# Designing a minibinder for the histidine-containing phosphotransfer protein of Coffea arabica

Target sequence: MNFKRINEGFRHGQLLQMIDEGYINLDFCGTMRDASATDPSSVVQIIHIYCAEMESLLFRLNRMIKDDSADLAVVTELSRTAKLKSERIGAERVLLECSNLVQACENKDIDNIHEALFYVKNEFKYTKTKLLDFAKLQKRIVNLENEEKKK

Starting binder: MEEEEEEEIAGFSTRALLAFLISLQFALLDEERKMGDDDKGKKKKKKLKELAQEAKEAVEEIRKGKDLKEIKKAALKILKEIKKVIKS

Modelled complex:
């Protein structure tokens, strides 16, 4: 048995832990399996892109809702984009809070928009940590596979 | 790396620990089947079989609702013994 098999065991445990805690759903599992079948390192890229795009969206949203003259149509569209990206990757906790944010935008409820964005940012912080830990483990497995091929 | 592995196991829920131990059990049995029948291979086969049985027993203890803290200690012990077999 080699270190790759040990790390694959850790990956299996980590995946189930994230599902049990509600951070990801079965769509995440399917997406990662499909990406891994083509190129195992693309799993790492998909996670990093999601995290970077969400950070940018949430930063813009935060700045806009502090401005009394903020364009609600733009806030709503950015909120829908954050929801869609979270749905596509399968980030369940963030997706649920993004749905609340979109609803607050559609109701034009400014106080609820502030509250909902706070919860999106909070859930994204915790989800990002879990996703980056998973990406780190995936990268370790890929590196070990490459070392095996050189032998 | 040992500190990271200790922290990861310490944080596992019941289901995560179960998945890890089951994966380890089958990985150990697969590796045992690959060992040769010479004197060195027989020693490794015996050790790998013992570790697979320990992993299986840990899984059974989880299913009986035993204390996860003790089972996490057993998982760490098994992992350390596997690394000794890899290096030998």
């Amino acid at each position: 048995m080699n270190f790759k098999r040990i790390n694959e065991g850790f990956r299996h445990g980590q995946l189930l832990q994230m599902i049990d805690e509600g951070y990801i759903n079965l769509d995440f599992c399917g997406t990662m399996r499909d990406a891994s079948a083509t190129d195992p390192s693309s799993v790492v890229q998909i996670i990093h892109i999601y995290c970077a795009e969400m950070e940018s969206l949430l930063f813009r949203l935060n700045r806009m809702i502090k401005d009394d003259s903020a364009d609600l149509a733009v806030v709503t569209e950015l909120s829908r984009t954050a929801k869609l990206k979270s749905e596509r990757i399968g980030a369940e906790r963030v997706l649920l809070e993004c749905s609340n944010l979109v609803q607050a935008c559609e109701n034009k409820d400014i106080d609820n928009i502030h509250e909902a964005l706070f919860y999106v940012k909070n859930e994204f912080k915790y989800t990002k940590t879990k996703l980056l830990d998973f990406a780190k483990l995936q990268k370790r497995i890929v590196n070990l596979e490459n070392e095996e091929k050189k032998k | 790396m040992e500190e990271e592995e200790e922290e990861e196991i310490a944080g596992f829920s019941t289901r995560a620990l179960l998945a890890f131990l089951i994966s380890l059990q089958f990985a150990l049995l697969d590796e045992e089947r690959k060992m040769g029948d010479d004197d060195k291979g027989k020693k490794k086969k015996k050790k790998l079989k013992e570790l697979a049985q320990e992993a299986k027993e840990a899984v059974e203890e989880i299913r009986k609702g035993k204390d996860l803290k003790e089972i996490k200690k057993a998982a760490l012990k098994i992992l350390k013994e596997i690394k000794k077999v890899i290096k030998s």

All structures and outcomes here are computed predictions, not measurements, and real binding may differ.

## Variant 1

Is changing the binder's phenylalanine 20 to isoleucine predicted to mature affinity?

No, predicted affinity erodes, so the starting design remains the baseline, the best design so far. Phe20, in helix 2, lies against target Gly9 and Phe10. The edited binder cannot be placed reliably, perhaps because a branched side chain covers this patch less well than a flat ring.

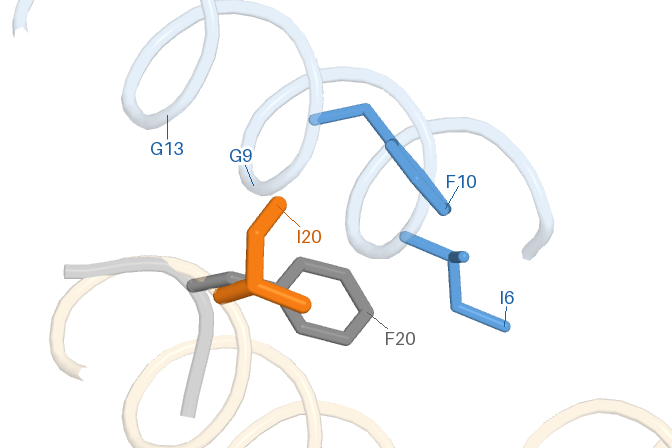
Phenylalanine 20 to isoleucine near target Gly9 and Phe10, with the old side chain gray, the new one orange and target residues blue. Each close-up shows one of several predicted models, with close polar atoms joined by dashes; the text follows the consensus of the predictions, so the two can differ.

## Variant 2

What is the predicted verdict on glutamate 8 to glycine?

Detrimental, and the baseline stands. Glu8, in helix 1, touches target Phe10; with glycine, the binding geometry becomes uncertain. Removing the side chain probably sacrifices that contact and may loosen the helix.

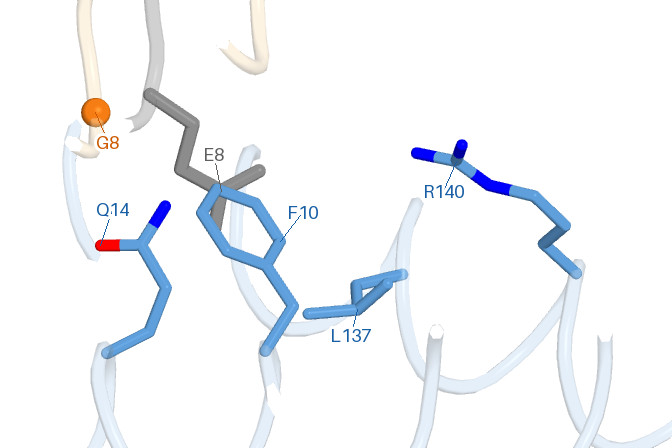
Glutamate 8 to glycine, with target Phe10, Gln14 and Leu137.

## Variant 3

Is phenylalanine 20 to histidine expected to compromise recognition of the target?

Yes, predicted recognition suffers, and the edit is dropped. No dependable arrangement emerges. Histidine keeps a ring, but a smaller, more polar one, which probably suits target Gly9 and Phe10 less well.

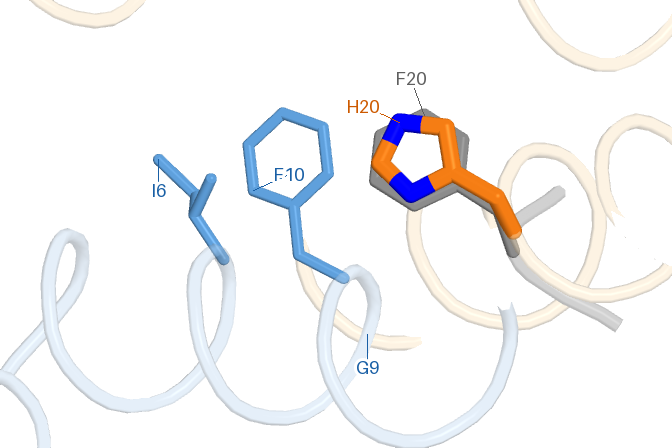
Phenylalanine 20 to histidine, with target Ile6, Gly9 and Phe10.

## Variant 4

Would serine 13 to aspartate mature affinity in the model?

Yes, predicted affinity rises, and this becomes the baseline. In the loop before helix 2, Ser13 hydrogen-bonds to target Gln17 through both backbone and side chain. Asp13 keeps the backbone bond and rests against target Gln17 and Asp20.

The contacts do not readily explain the gain: like charges now sit close together, binder Gly11 loses its bond to target Gln17, and binder Ile86 leaves target Asn2. Aspartate often caps the start of a helix, which might help here.

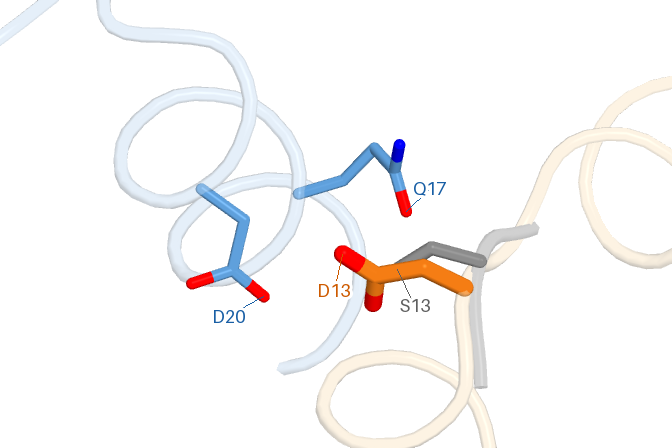
Serine 13 to aspartate, with target Gln17 and Asp20.

## Variant 5

What is the computed verdict on phenylalanine 20 to isoleucine together with isoleucine 86 to phenylalanine?

Detrimental, so neither is kept. In the baseline, Phe20 covers target Gly9 and Phe10, while Ile86, in helix 4, meets target Met1. The variant has no trustworthy placement. Ile20 already fares poorly alone, so the effect of Phe86 remains unknown.

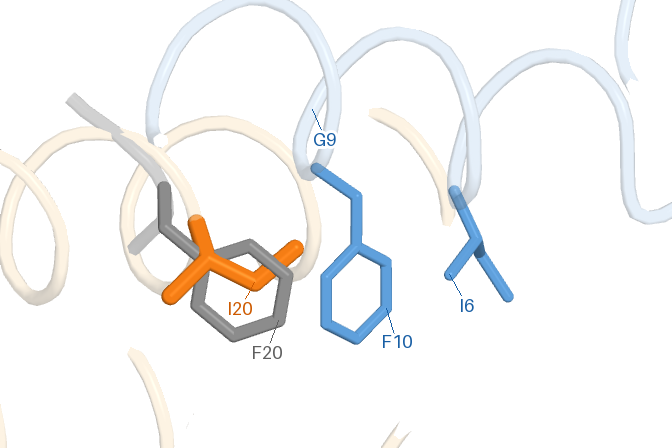
Phenylalanine 20 to isoleucine, with target Ile6, Gly9 and Phe10.

## Variant 6

Does phenylalanine 20 to methionine compromise modelled recognition?

Yes, severely, and the baseline is unchanged. How the variant sits on the target is unresolved. Methionine is hydrophobic but flexible, suggesting that target Gly9 and Phe10 favor a rigid ring as well as a nonpolar surface.

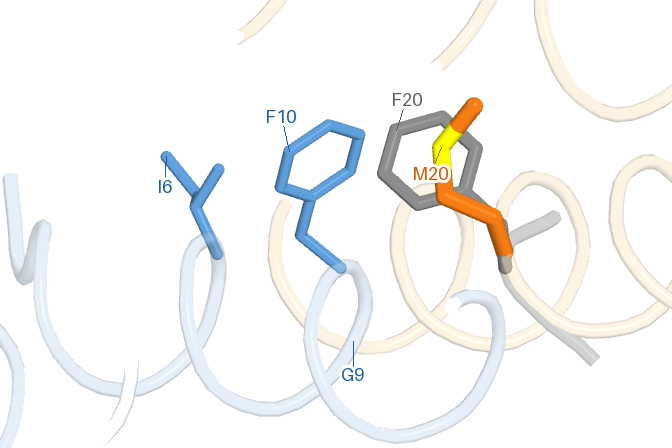
Phenylalanine 20 to methionine, with target Ile6, Gly9 and Phe10.

## Variant 7

Are glutamate 8 to methionine and glycine 11 to asparagine, together, predicted to mature affinity?

Yes, the predicted gain is large, and both join the baseline. In helix 1, Glu8 touches target Phe10 and hydrogen-bonds to target Gln14. Met8 gives up that bond but bridges target Phe10 and Leu137, a plausible hydrophobic fit.

Gly11 only grazes target Gln17, whereas Asn11 makes a backbone hydrogen bond to it. Binder Ile82 also gains contact with target Ile6. Neither edit is tested alone, so the credit cannot be divided.

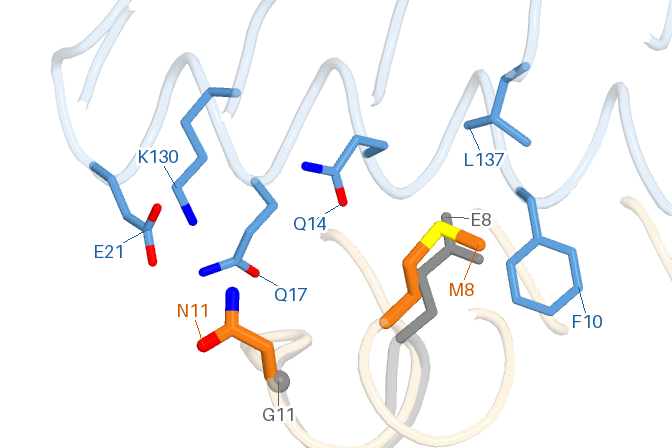
Glutamate 8 to methionine and glycine 11 to asparagine, with target Phe10, Gln14, Gln17 and Leu137.

## Variant 8

What verdict do the predictions give on alanine 16 to isoleucine?

Strongly detrimental; alanine stays. Ala16, in helix 2, nestles against target Gly13 and Gln17, and the variant finds no convincing fit. Glycine lets a neighboring helix approach closely, probably leaving too little room for isoleucine.

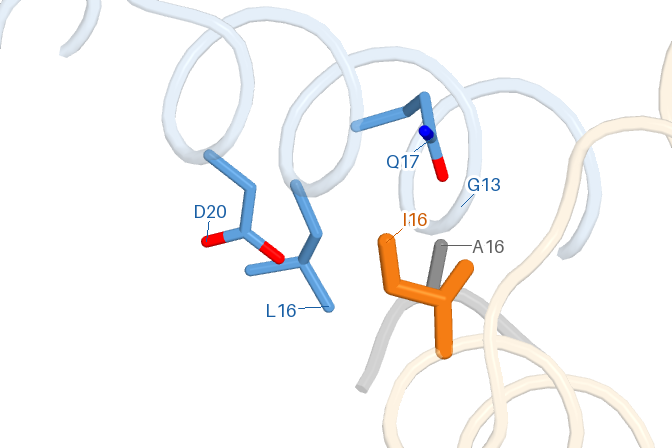
Alanine 16 to isoleucine, with target Gly13, Leu16, Gln17 and Asp20.

## Variant 9

Is aspartate 13 to phenylalanine expected to compromise recognition?

Yes, predicted recognition falls sharply, and the edit is discarded. Asp13 contacts target Gln17 and Asp20, while the Phe13 variant cannot be positioned with confidence. Although the edit removes a like-charge pairing, this polar site probably prefers something small and polar.

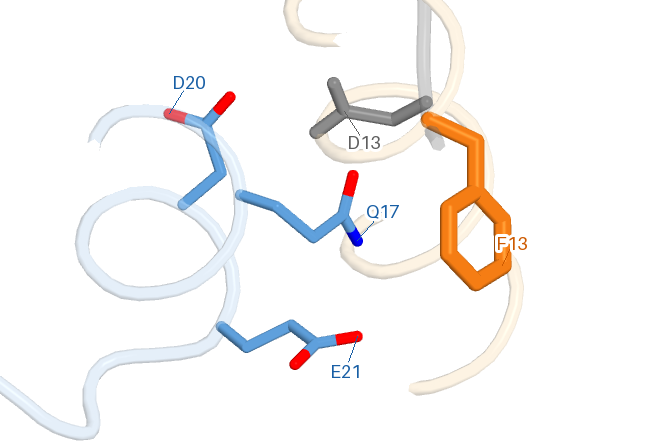
Aspartate 13 to phenylalanine, laid onto the baseline's pose, with target Gln17, Asp20 and Glu21.

## Variant 10

Would glutamate 5 to tyrosine count as affinity-maturing in the model?

Yes, predicted affinity improves, giving a new baseline. Glu5, in helix 1, leans on target Phe10. Tyr5 keeps that contact and adds a hydrogen bond to target Asn7. A ring with a polar tip seems to suit both neighbors, enough to offset binder Leu79 losing touch with target Ile6.

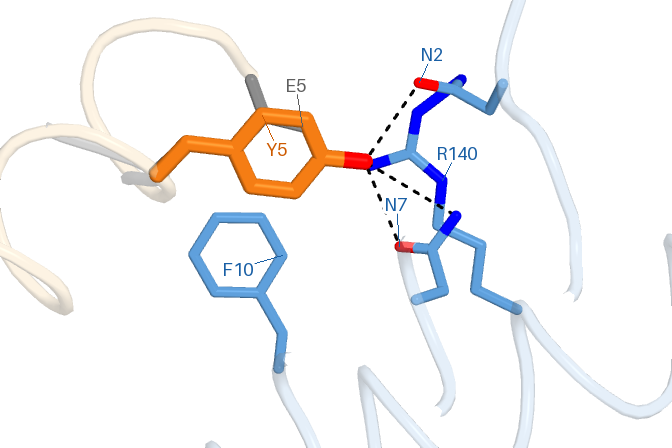
Glutamate 5 to tyrosine, with target Asn7 and Phe10.

## Variant 11

What is the predicted verdict on alanine 27 to aspartate?

Strongly detrimental, so it is rejected. Ala27, in helix 2, sits against target Arg5. Asp27 forms a salt bridge with that arginine and reaches target Met1.

However, binder Lys34 now approaches the like-charged Arg5, and binder Ala16, Ala19 and Ile82 lose contact with target Gln17, His12 and Ile6, respectively. The salt bridge appears to come at the price of a poorer overall fit.

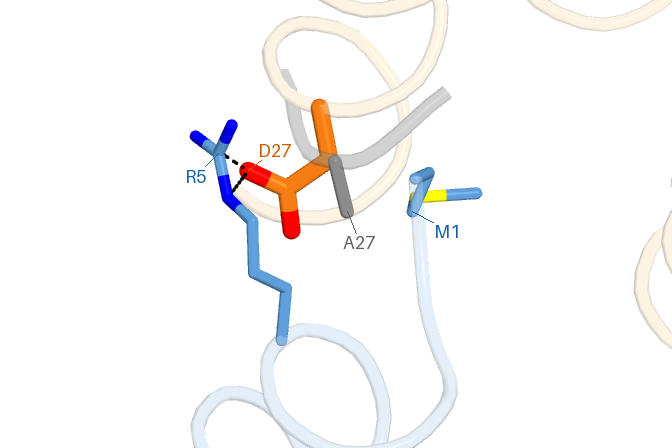
Alanine 27 to aspartate, with target Met1 and Arg5.

## Variant 12

Does serine 23 to lysine compromise predicted recognition?

Yes, heavily, and the baseline holds. Ser23, in helix 2, just brushes target Gly9 and His12. With lysine, no reliable complex emerges. A long, charged side chain may be hard to accommodate here, at least beside binder Phe20.

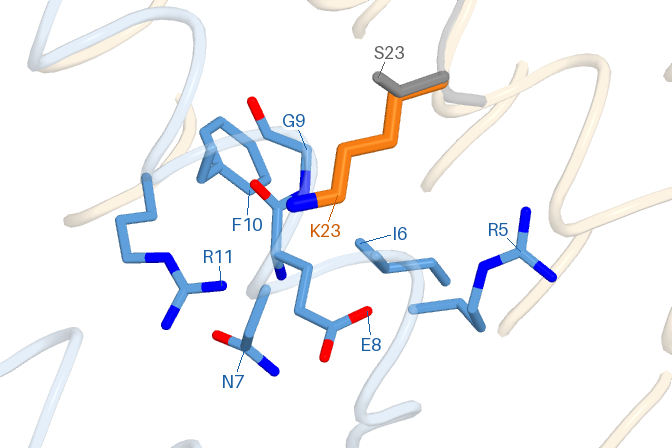
Serine 23 to lysine, laid onto the baseline's pose, with target Arg5 through Arg11.

## Variant 13

Is phenylalanine 20 to methionine, paired with glutamine 25 to alanine, expected to mature affinity?

No, predicted affinity drops steeply, and both are discarded. Met20 keeps target Phe10 but loses target Gly9, while binder Phe12 gains target Gln14. Position 25, also in helix 2, makes no lasting target contact with either side chain. Variant 6 makes Met20 the likelier cause, though Ala25 is untested alone.

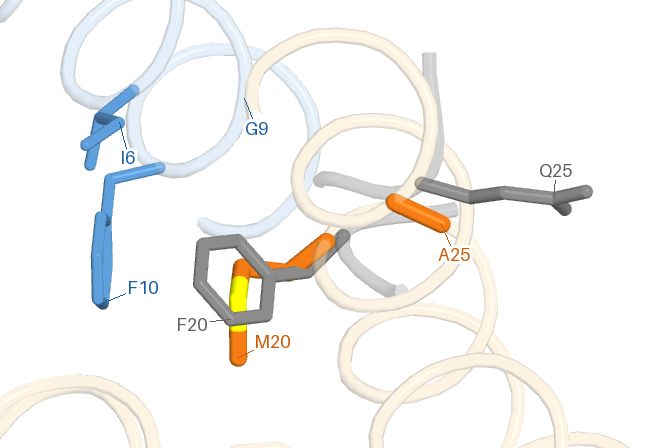
Phenylalanine 20 to methionine and glutamine 25 to alanine, with target Ile6, Gly9 and Phe10.

## Variant 14

What is the computed verdict on alanine 19 to leucine?

Strongly detrimental; alanine is retained. Ala19, in helix 2, touches target His12, and Leu19 reaches both His12 and target Leu16. The added contact does not explain the loss, though extra bulk may hinder the close approach of the helices.

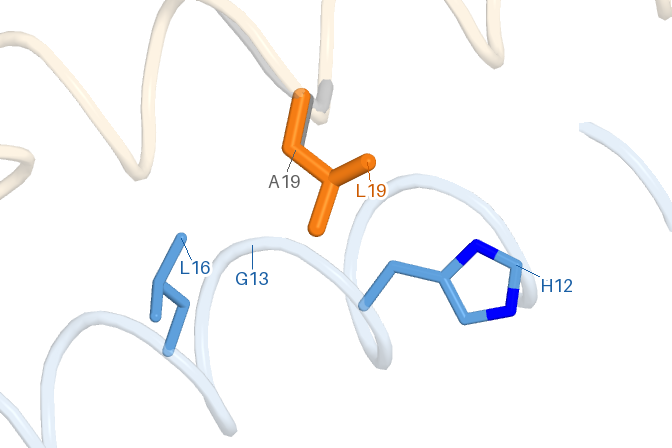
Alanine 19 to leucine, with target His12, Gly13 and Leu16.

## Variant 15

Is aspartate 30 to glutamate predicted to compromise recognition?

No, predicted recognition is essentially unaffected, and the baseline keeps aspartate. From helix 2, either acid forms a salt bridge with target Arg5, suggesting that this pairing tolerates a longer side chain.

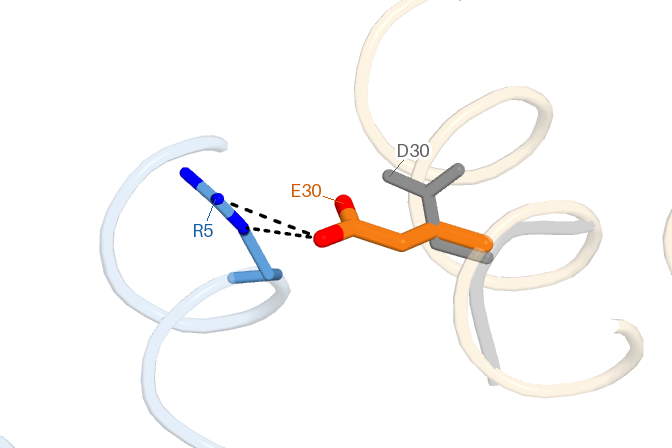
Aspartate 30 to glutamate, with target Arg5.

## Variant 16

Would arginine 15 to histidine mature affinity in the model?

No, predicted affinity declines, so arginine stays. Arg15, in helix 2, lies along target Leu16 and forms a salt bridge with target Asp20. His15 touches and hydrogen-bonds to Asp20 but misses Leu16. Shorter and mostly uncharged, histidine seems only a partial substitute.

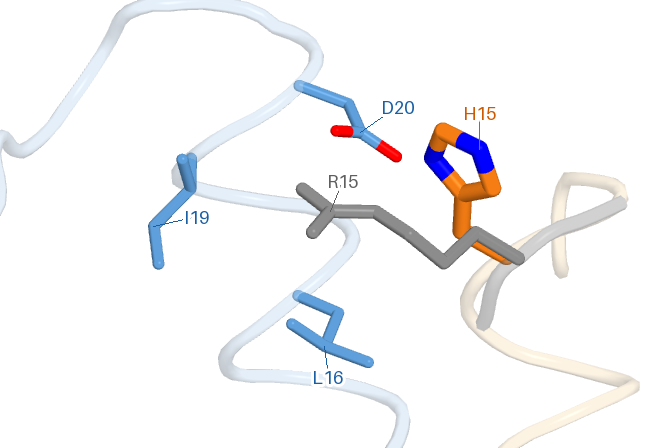
Arginine 15 to histidine, with target Leu16, Ile19 and Asp20.

## Variant 17

What is the predicted verdict on phenylalanine 20 to methionine combined with serine 23 to lysine?

Detrimental, and neither is adopted. Met20 contacts target Gly9 and Phe10, as phenylalanine does. Lys23 settles against target Gly9 and His12, which serine only skims, and binder Phe12 gains target Gln14.

These contacts do not account for the decline. It is milder than with Lys23 alone, perhaps because flexible methionine makes room for lysine.

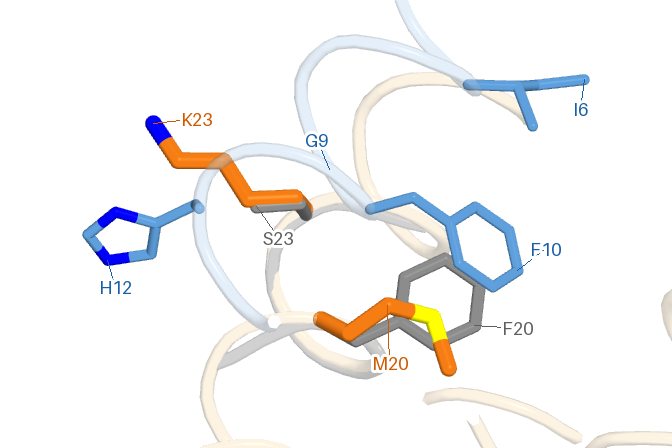
Phenylalanine 20 to methionine and serine 23 to lysine, with target Ile6, Gly9, Phe10 and His12.

## The best design and what the target favors

Variant 10 is best overall, with a confidently modelled interface and a large predicted improvement over the start. It carries glutamate 5 to tyrosine, glutamate 8 to methionine, glycine 11 to asparagine and serine 13 to aspartate.

Final binder: MEEEYEEMIANFDTRALLAFLISLQFALLDEERKMGDDDKGKKKKKKLKELAQEAKEAVEEIRKGKDLKEIKKAALKILKEIKKVIKS

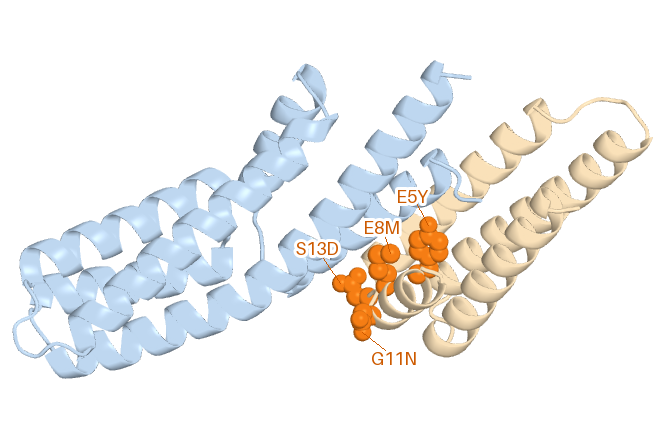
The final complex, with the target pale blue, the binder pale orange and side chains that differ from the start as orange spheres.

The predictions favor hydrophobic cover around target Phe10, supplied by binder Tyr5, Met8, Ile9, Phe12, Phe20 and Leu79. Phenylalanine outperforms every replacement tried at position 20. Binder Ile82 and Ile86 extend the nonpolar contact to target Met1, Phe3 and Ile6.

Among polar contacts, the predictions favor backbone hydrogen bonds from binder Asn11 and Asp13 to target Gln17, arginine at 15 opposite target Asp20, and either acid at 30 opposite target Arg5.

They also favor small side chains at binder positions 16, 19, 23 and 27, along the face of helix 2 that meets the target. The changes to avoid are added bulk or charge there, glycine at 8 and a large ring at 13. An extra contact, even a salt bridge, can still accompany weaker predicted binding.